User: What surface does this minibinder cover on its target, a DUF1367 family protein?

Target: MELFCTNTARGLVPNYDSDFEEKKKLKIGEVYKVKVTKARNYHFHRKYFALINCAWEYQNQGVTDHFKNNVDLFRKTVEMSAGHCDTIYSIPRNEWIETPKSISFEKMDEIEFQTLYEKVKDVLFSVFLKKISEEEFMRNLVNF

Starting binder: QTLYESLNPAAQNAYMFYLYIAQHSKDPRIALDFIKGFLNDDDFSDDDKRVKRYFIEYLLRRL

In silico complex, binder last:
Amino acid sequence: MELFCTNTARGLVPNYDSDFEEKKKLKIGEVYKVKVTKARNYHFHRKYFALINCAWEYQNQGVTDHFKNNVDLFRKTVEMSAGHCDTIYSIPRNEWIETPKSISFEKMDEIEFQTLYEKVKDVLFSVFLKKISEEEFMRNLVNF
Amino acid sequence: QTLYESLNPAAQNAYMFYLYIAQHSKDPRIALDFIKGFLNDDDFSDDDKRVKRYFIEYLLRRL
């Protein structure tokens, strides 16, 4: 289990909704051993999630209903579309299919992050933001 | 030349999106209903329409 928190006077507080959902998996009253490390490349994480969350706000109810109002499902699908996947053989389907990879911003250098970010942005404008100009979106992203 | 390789880059992204939906839906009818309604716009390129039609046909064969 891994989540991003900000240390406050009242304790560690999860940063994003996905971090809150991870925390909810812990049982009240149970004792846990916890290891804390300083987040490496957290600015990549912030920039990436700002892009995804901003794009999510432009989606109509048909799209949000399909993803069960879960932006993490939307994000995973976009990442798959950007080629962030592995190919495996599906015995039930008798065909090769694509499965999502995980992302570790801690392990990325600047070039790797920029490559991912540009591929994801390209997918967003090609598939999910077709009627929104890149200039208009990027202006809104700055305020997001 | 495969369908994917013949598409413009934007339609290749749409192909990968529809592929994910088609491969990861437990019920092809649900995936079909979503794909029929998704991005239903007169401004679609010919390649976008080719991809959408391809995946509709793919799912219809699996009903």
């Amino acid at each position: 289990m891994e989540l991003f928190c900000t240390n406050t006077a009242r304790g560690l507080v999860p940063n994003y909704d996905s971090d809150f959902e991870e925390k909810k998996k812990l049982k009240i009253g149970e004792v846990y051993k916890v290891k804390v490390t300083k987040a490496r490349n957290y600015h990549f994480h912030r920039k990436y999630f700002a892009l995804i969350n901003c794009a999510w706000e432009y989606q109509n109810q048909g799209v949000t209903d399909h993803f069960k109002n879960n932006v993490d499902l939307f994000r995973k699908t976009v990442e798959m579309s950007a080629g962030h996947c592995d190919t495996i053989y599906s015995i039930p389907r008798n065909e090769w299919i694509e499965t999502p990879k995980s992302i570790s911003f801690e392990k990325m250098d600047e070039i790797e992050f920029q490559t991912l970010y540009e591929k994801v942005k390209d997918v967003l404008f090609s598939v999910f933001l077709k009627k929104i100009s890149e200039e208009e979106f990027m202006r809104n992203l700055v305020n997001f | 030349q495969t369908l994917y390789e013949s598409l413009n880059p934007a339609a290749q992204n749409a192909y990968m999106f529809y592929l994910y939906i088609a491969q990861h839906s437990k019920d092809p009818r649900i995936a079909l209903d979503f794909i029929k309604g998704f991005l239903n716009d007169d401004d679609f390129s010919d390649d976008d329409k080719r991809v959408k039609r391809y995946f509709i046909e793919y799912l219809l064969r699996r009903l």

Model: The modelled site spans helices, a stretch of strand and nearby loops, mixing nonpolar and charged side chains. Every structure and every effect on binding here is computed, not measured.

User: In the first round, does D48N make the binder less sticky toward the target?

Model: Yes, it is predicted to be less sticky. The mutation removes a negative charge from the binder's third helix. Neither version is placed reliably on the target, so contacts cannot explain the result. The starting design remains the running best.

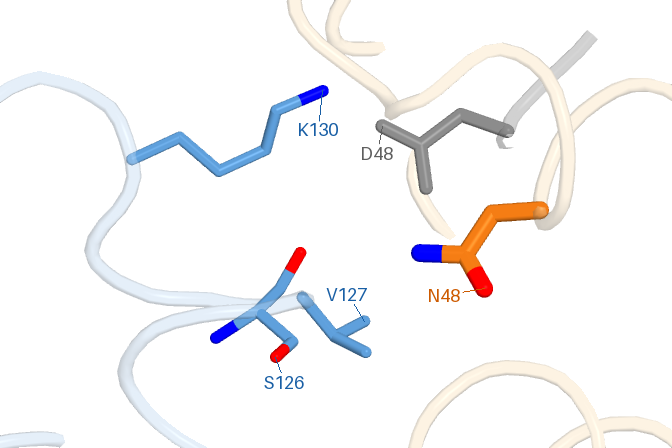
D48N near target S126, V127 and K130, with the old side chain gray, the new one orange and target residues blue. Here and below, any dashes link polar atoms that lie close in one sampled model; the text follows the consensus of the predictions, so the two can differ.

User: Does A14L make this a better binder?

Model: Yes, a far better one in the prediction. The binder now takes a well-defined position, with L14 in its first helix resting against target V127. Leucine probably reaches a nonpolar surface that alanine is too short to cover. A14L is carried forward.

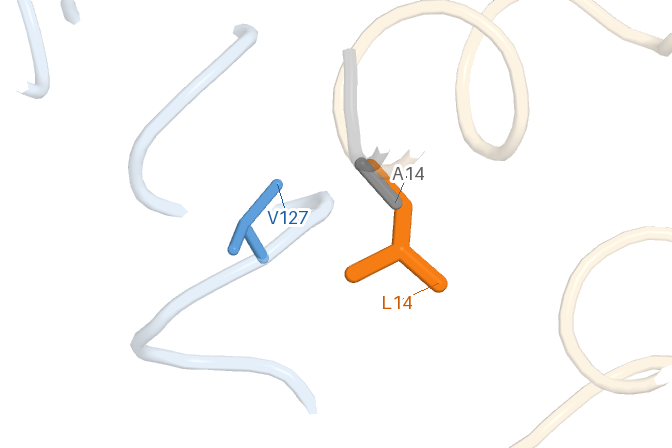
A14L beside target V127.

User: Relative to the running best, is the L19K variant tighter or looser?

Model: Tighter, as modelled. Leucine at this first-helix position only grazes target E98, whereas lysine forms a salt bridge with it. A positive charge seems the better partner for that acidic side chain, and L19K is kept.

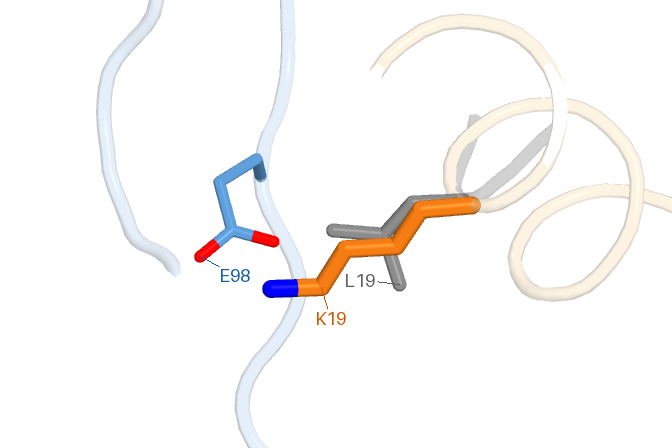
L19K beside target E98.

User: Is D27T favourable or unfavourable for binding?

Model: Neither; the prediction looks neutral. Neither aspartate nor threonine in this binder loop keeps in contact with the target. Elsewhere, binder N13 meets target S126 and binder Q23 hydrogen-bonds to the backbone of target E98, without evident benefit. D27 stays.

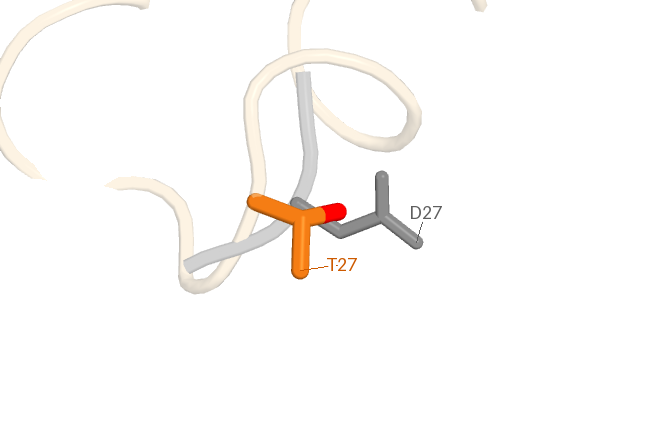
D27T, with no target residue near enough to draw.

User: With F44Y, does the binder become less sticky?

Model: No, it is predicted to become stickier. The local contacts do not explain why: phenylalanine in this binder loop lies against target K130, while tyrosine has no lasting target partner. Elsewhere, hydrogen bonds appear from the binder's A22 backbone to target R93 and from binder Y58 to target E95, while binder Q23 loses one to target E98. The benefit may be indirect. F44Y joins the running best.

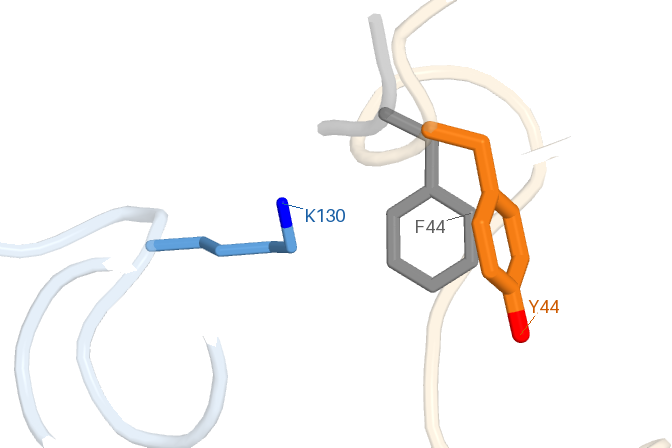
F44Y beside target K130.

User: Does D43S improve the binder?

Model: No, it is predicted to be far worse. Binder D43, in a loop, lies against target K131 and forms a salt bridge with it. Serine only brushes target K130 and K131. Binder D41 takes up the pairing with K131, but apparently cannot replace a charge at position 43.

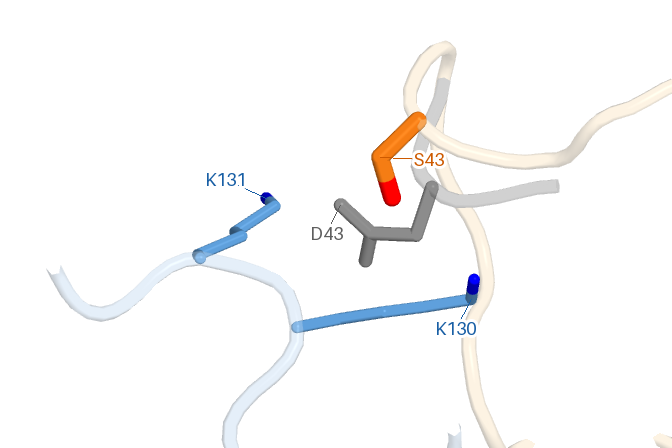
D43S with target K130 and K131.

User: Is the Q23F variant tighter or looser than the running best?

Model: Neither; predicted affinity is about the same. Both residues touch target I97 from the first helix and hydrogen-bond through their backbone to target R93. Phenylalanine gives up a hydrogen bond to the backbone of target E98 but adds contact with target E95. These changes may roughly cancel, and Q23 stays.

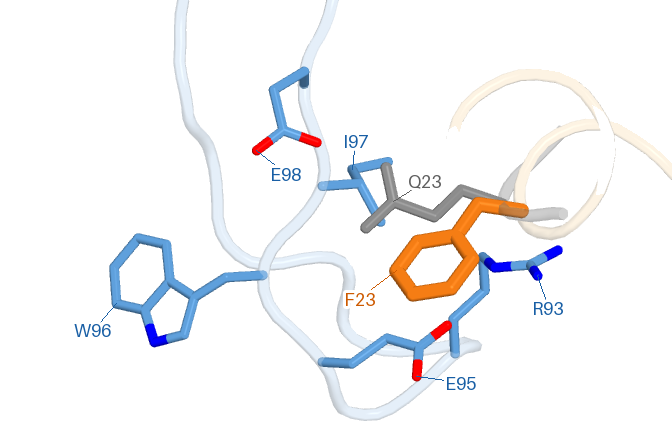
Q23F with target R93, E95, W96, I97 and E98.

User: State whether A22D is favourable or unfavourable.

Model: Neither; it is modelled as neutral. Aspartate keeps this first-helix position's backbone hydrogen bond to target R93 and adds a salt bridge with it. Neighbouring contacts shift, though: binder Q23 loses its own bond to R93, and binder Y20 moves from target T77 toward S81 and E98. That rearrangement may offset the new charge pair. A22 stays.

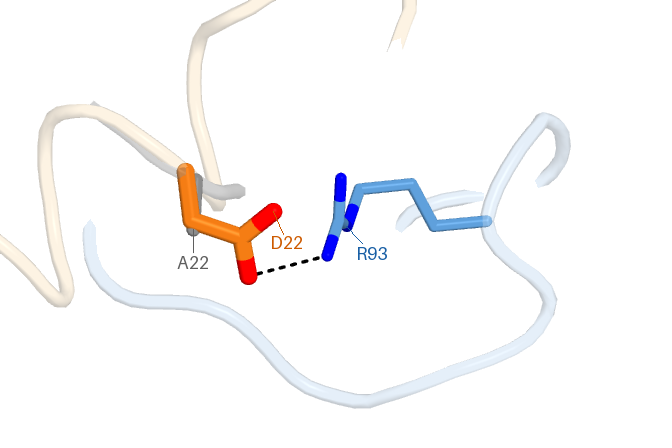
A22D beside target R93.

User: Does F17Y leave the binder less sticky?

Model: Yes, much less sticky by prediction. Binder F17, in the first helix, nestles among target T77, V127 and F128. Tyrosine keeps those neighbours and adds target F67, so lost contacts are not the explanation. Its hydroxyl is probably costly to bury in such nonpolar surroundings.

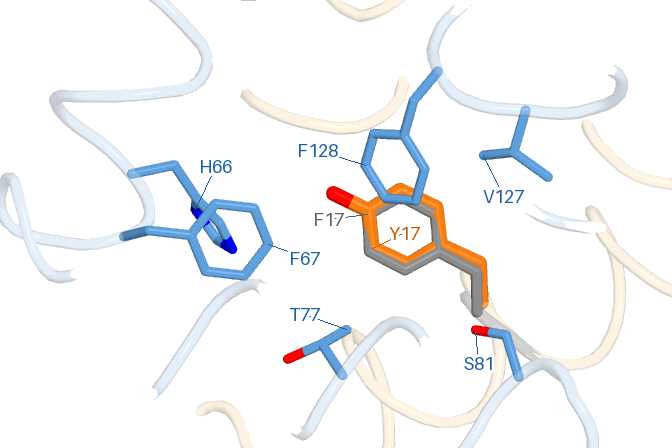
F17Y among target F67, T77, V127 and F128.

User: Does L39P make a better binder?

Model: No, a far worse one in the prediction. Leucine in this binder loop leans on target K130, while proline merely skims target N60. Binder N40, D43 and Y44 come into contact with K130 instead. Losing leucine's nonpolar reach probably hurts, and proline's rigid ring may also distort the loop.

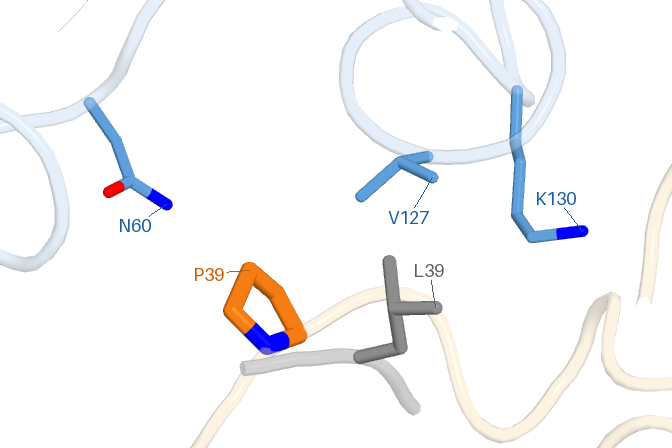
L39P with target N60, V127 and K130.

User: Against the running best, is N13Y tighter or looser?

Model: Looser, as computed. Binder N13, in the first helix, hydrogen-bonds to target D122 and S126 and touches V123. Tyrosine covers the same residues without those hydrogen bonds, suggesting that this spot prefers a compact polar group to a bulky ring.

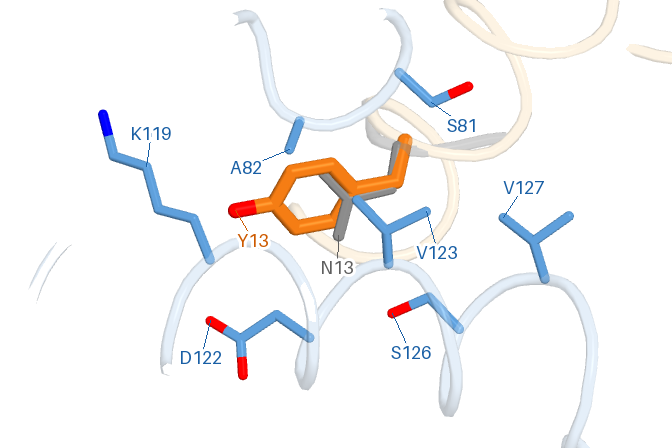
N13Y with target D122, V123 and S126.

User: Is A22S favourable or unfavourable?

Model: It is predicted to be unfavourable. With serine, the binder's backbone hydrogen bond to target R93 disappears. Serine's weaker helix preference might shift the backbone, but aspartate is also a poorer helix former than alanine and keeps the bond, so the cause is uncertain.

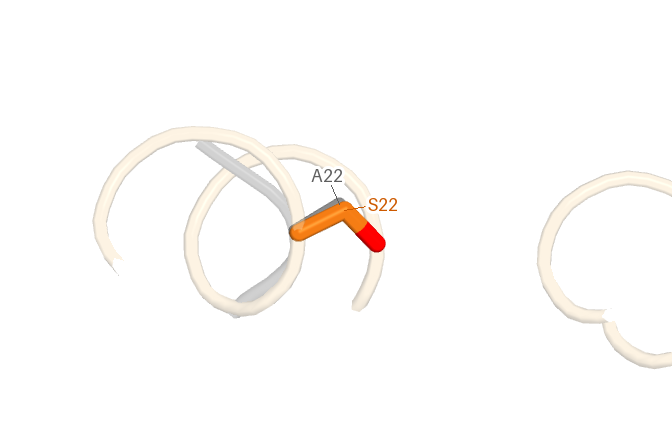
A22S, with no target residue near enough to draw.

User: With F34T, is the binder less sticky?

Model: Yes, far less sticky in the model. Binder F34, in the second helix, rests against target H66. Threonine still touches that histidine and even hydrogen-bonds to it, but binder I21 loses contact with it. A broad aromatic face seems worth more here than an added polar bond.

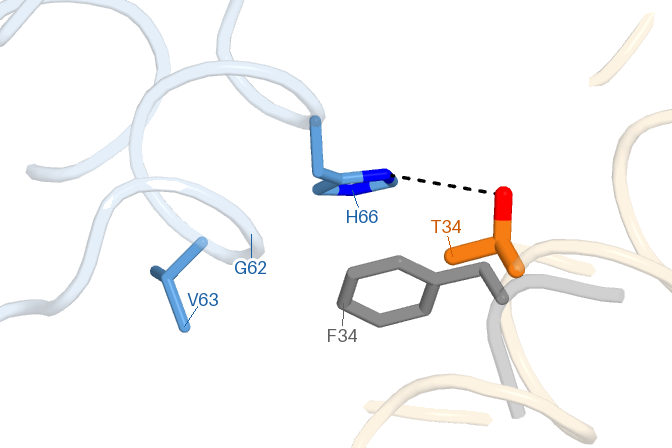
F34T with target G62, V63 and H66.

User: Is the binder better with L39Y?

Model: No, it is predicted to be worse. Tyrosine retains leucine's contact with target K130, reaches F128 and K131, and hydrogen-bonds to the F128 backbone. However, binder A22 loses its bond to target R93. Accommodating the ring may shift the binder at a cost elsewhere.

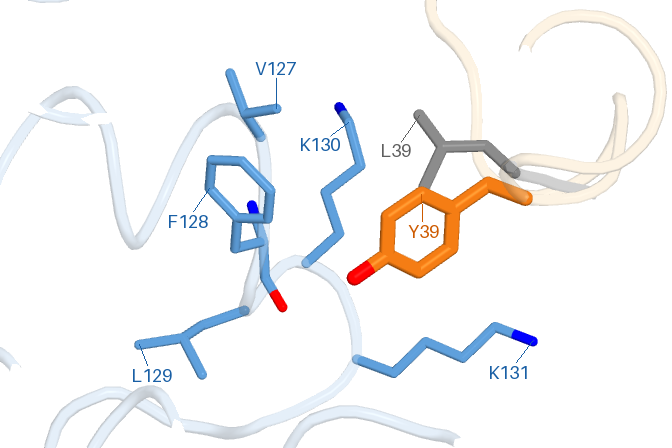
L39Y with target F128, K130 and K131.

User: Does the F17I variant bind more tightly or more loosely than the running best?

Model: More loosely, by prediction. Isoleucine keeps the contacts with target T77, V127 and F128 and adds S81 and V123, while the bond from binder A22 to target R93 is lost. A branched side chain probably fits this space less well than phenylalanine's flat ring, although both are nonpolar.

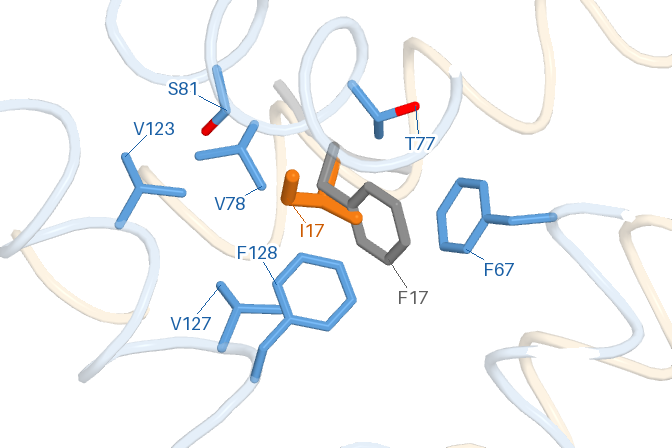
F17I among target T77, S81, V123, V127 and F128.

User: State whether L39H is favourable or unfavourable.

Model: Unfavourable, as modelled. Histidine trades leucine's contact with target K130 for a hydrogen bond to the backbone of target V127. Together with the proline and tyrosine rounds, this suggests that a flexible aliphatic side chain suits this loop position better than a ring.

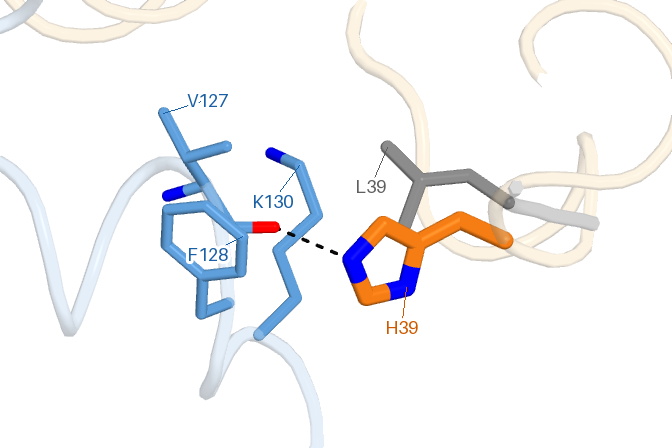
L39H with target V127, F128 and K130.

User: Does D43A make the binder less sticky?

Model: Yes, the predicted loss is large. Alanine gives up the salt bridge to target K131 and holds no other target contact. Binder D41 again pairs with K131 without rescuing the design. Since serine fares similarly, the missing carboxylate is the likely cause.

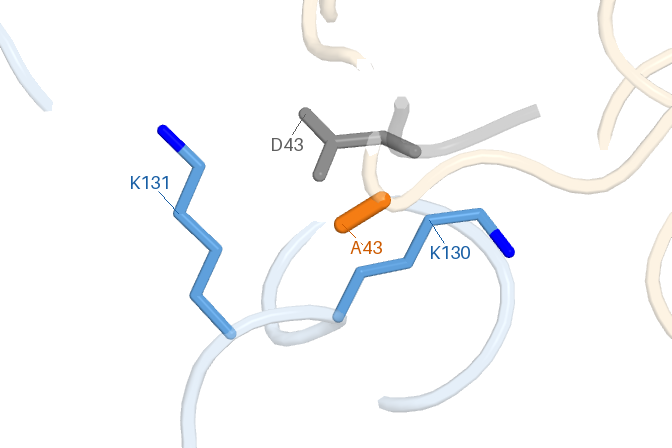
D43A with target K130 and K131.

User: Does Y20R make this a better binder?

Model: No, it is computed to be far worse. Like tyrosine, arginine at this first-helix position touches target T77 and M80, but binder Y58 loses its hydrogen bond to target E95. The local partners are unchanged, so the penalty may come from placing a charge against a largely nonpolar patch.

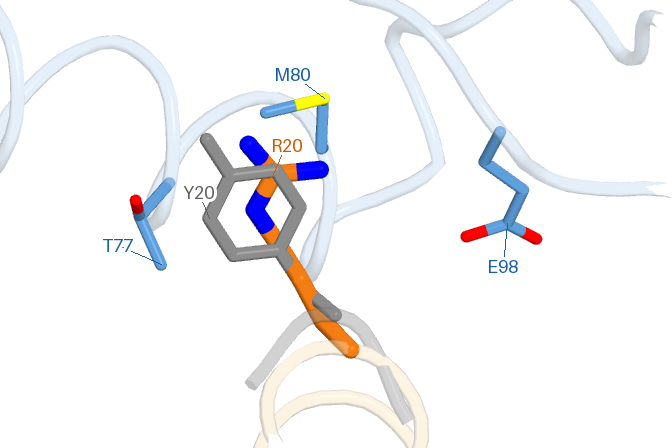
Y20R with target T77, M80 and E98.

User: Relative to the running best, is Y20I tighter or looser?

Model: Tighter, in the prediction. Isoleucine stays against target M80 and exchanges contact with target T77 for E98. Binder Q23 gains a hydrogen bond to target E98, and binder H24 reaches target M80. A smaller nonpolar side chain may let this end of the helix settle closer. Y20I is kept.

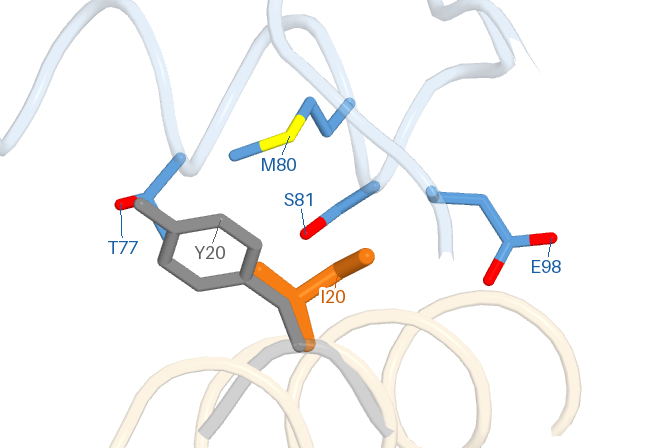
Y20I with target T77, M80, S81 and E98.

User: Which design is best overall?

Model: The A14L/L19K/Y20I/F44Y variant, which is predicted to bind far better than the start and has a confidently modelled interface.

Its sequence: QTLYESLNPAAQNLYMFYKIIAQHSKDPRIALDFIKGFLNDDDYSDDDKRVKRYFIEYLLRRL

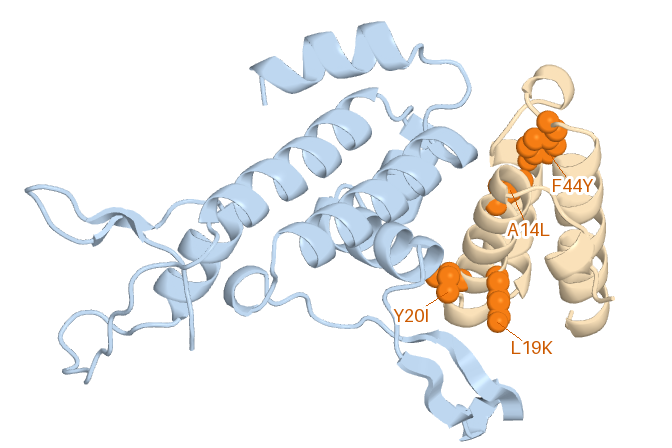
The final complex, with the target pale blue, the binder pale orange and the A14L/L19K/Y20I/F44Y side chains as orange spheres.

User: What does this target want from a binder?

Model: The predictions favour a nonpolar core along the binder's first helix: leucine at 14 against target V127, phenylalanine at 17 among target T77, V127 and F128, and isoleucine at 20 against target M80. From the second helix, binder F34 covers target H66. Binder F38 also meets target V63, V127 and F128, though no mutation tests it.

Around that core, they favour matched charges: binder K19 with target E98, and especially binder D43 with target K131. Binder D48 also pairs with target K130 in the final model. Hydrogen bonds link binder N13 to target S126, and the binder's backbone at 22, 23 and 25 to target R93. In the binder's loop, leucine is preferred at 39 and tyrosine at 44, the latter without a clear contact explanation.

The predictions argue against neutralising binder D43, putting tyrosine or isoleucine at 17, arginine at 20, serine at 22 or threonine at 34, and the rings tried at 13 and 39. Extra contacts alone are a poor guide, since several mutations add them while predicted binding stays level or falls.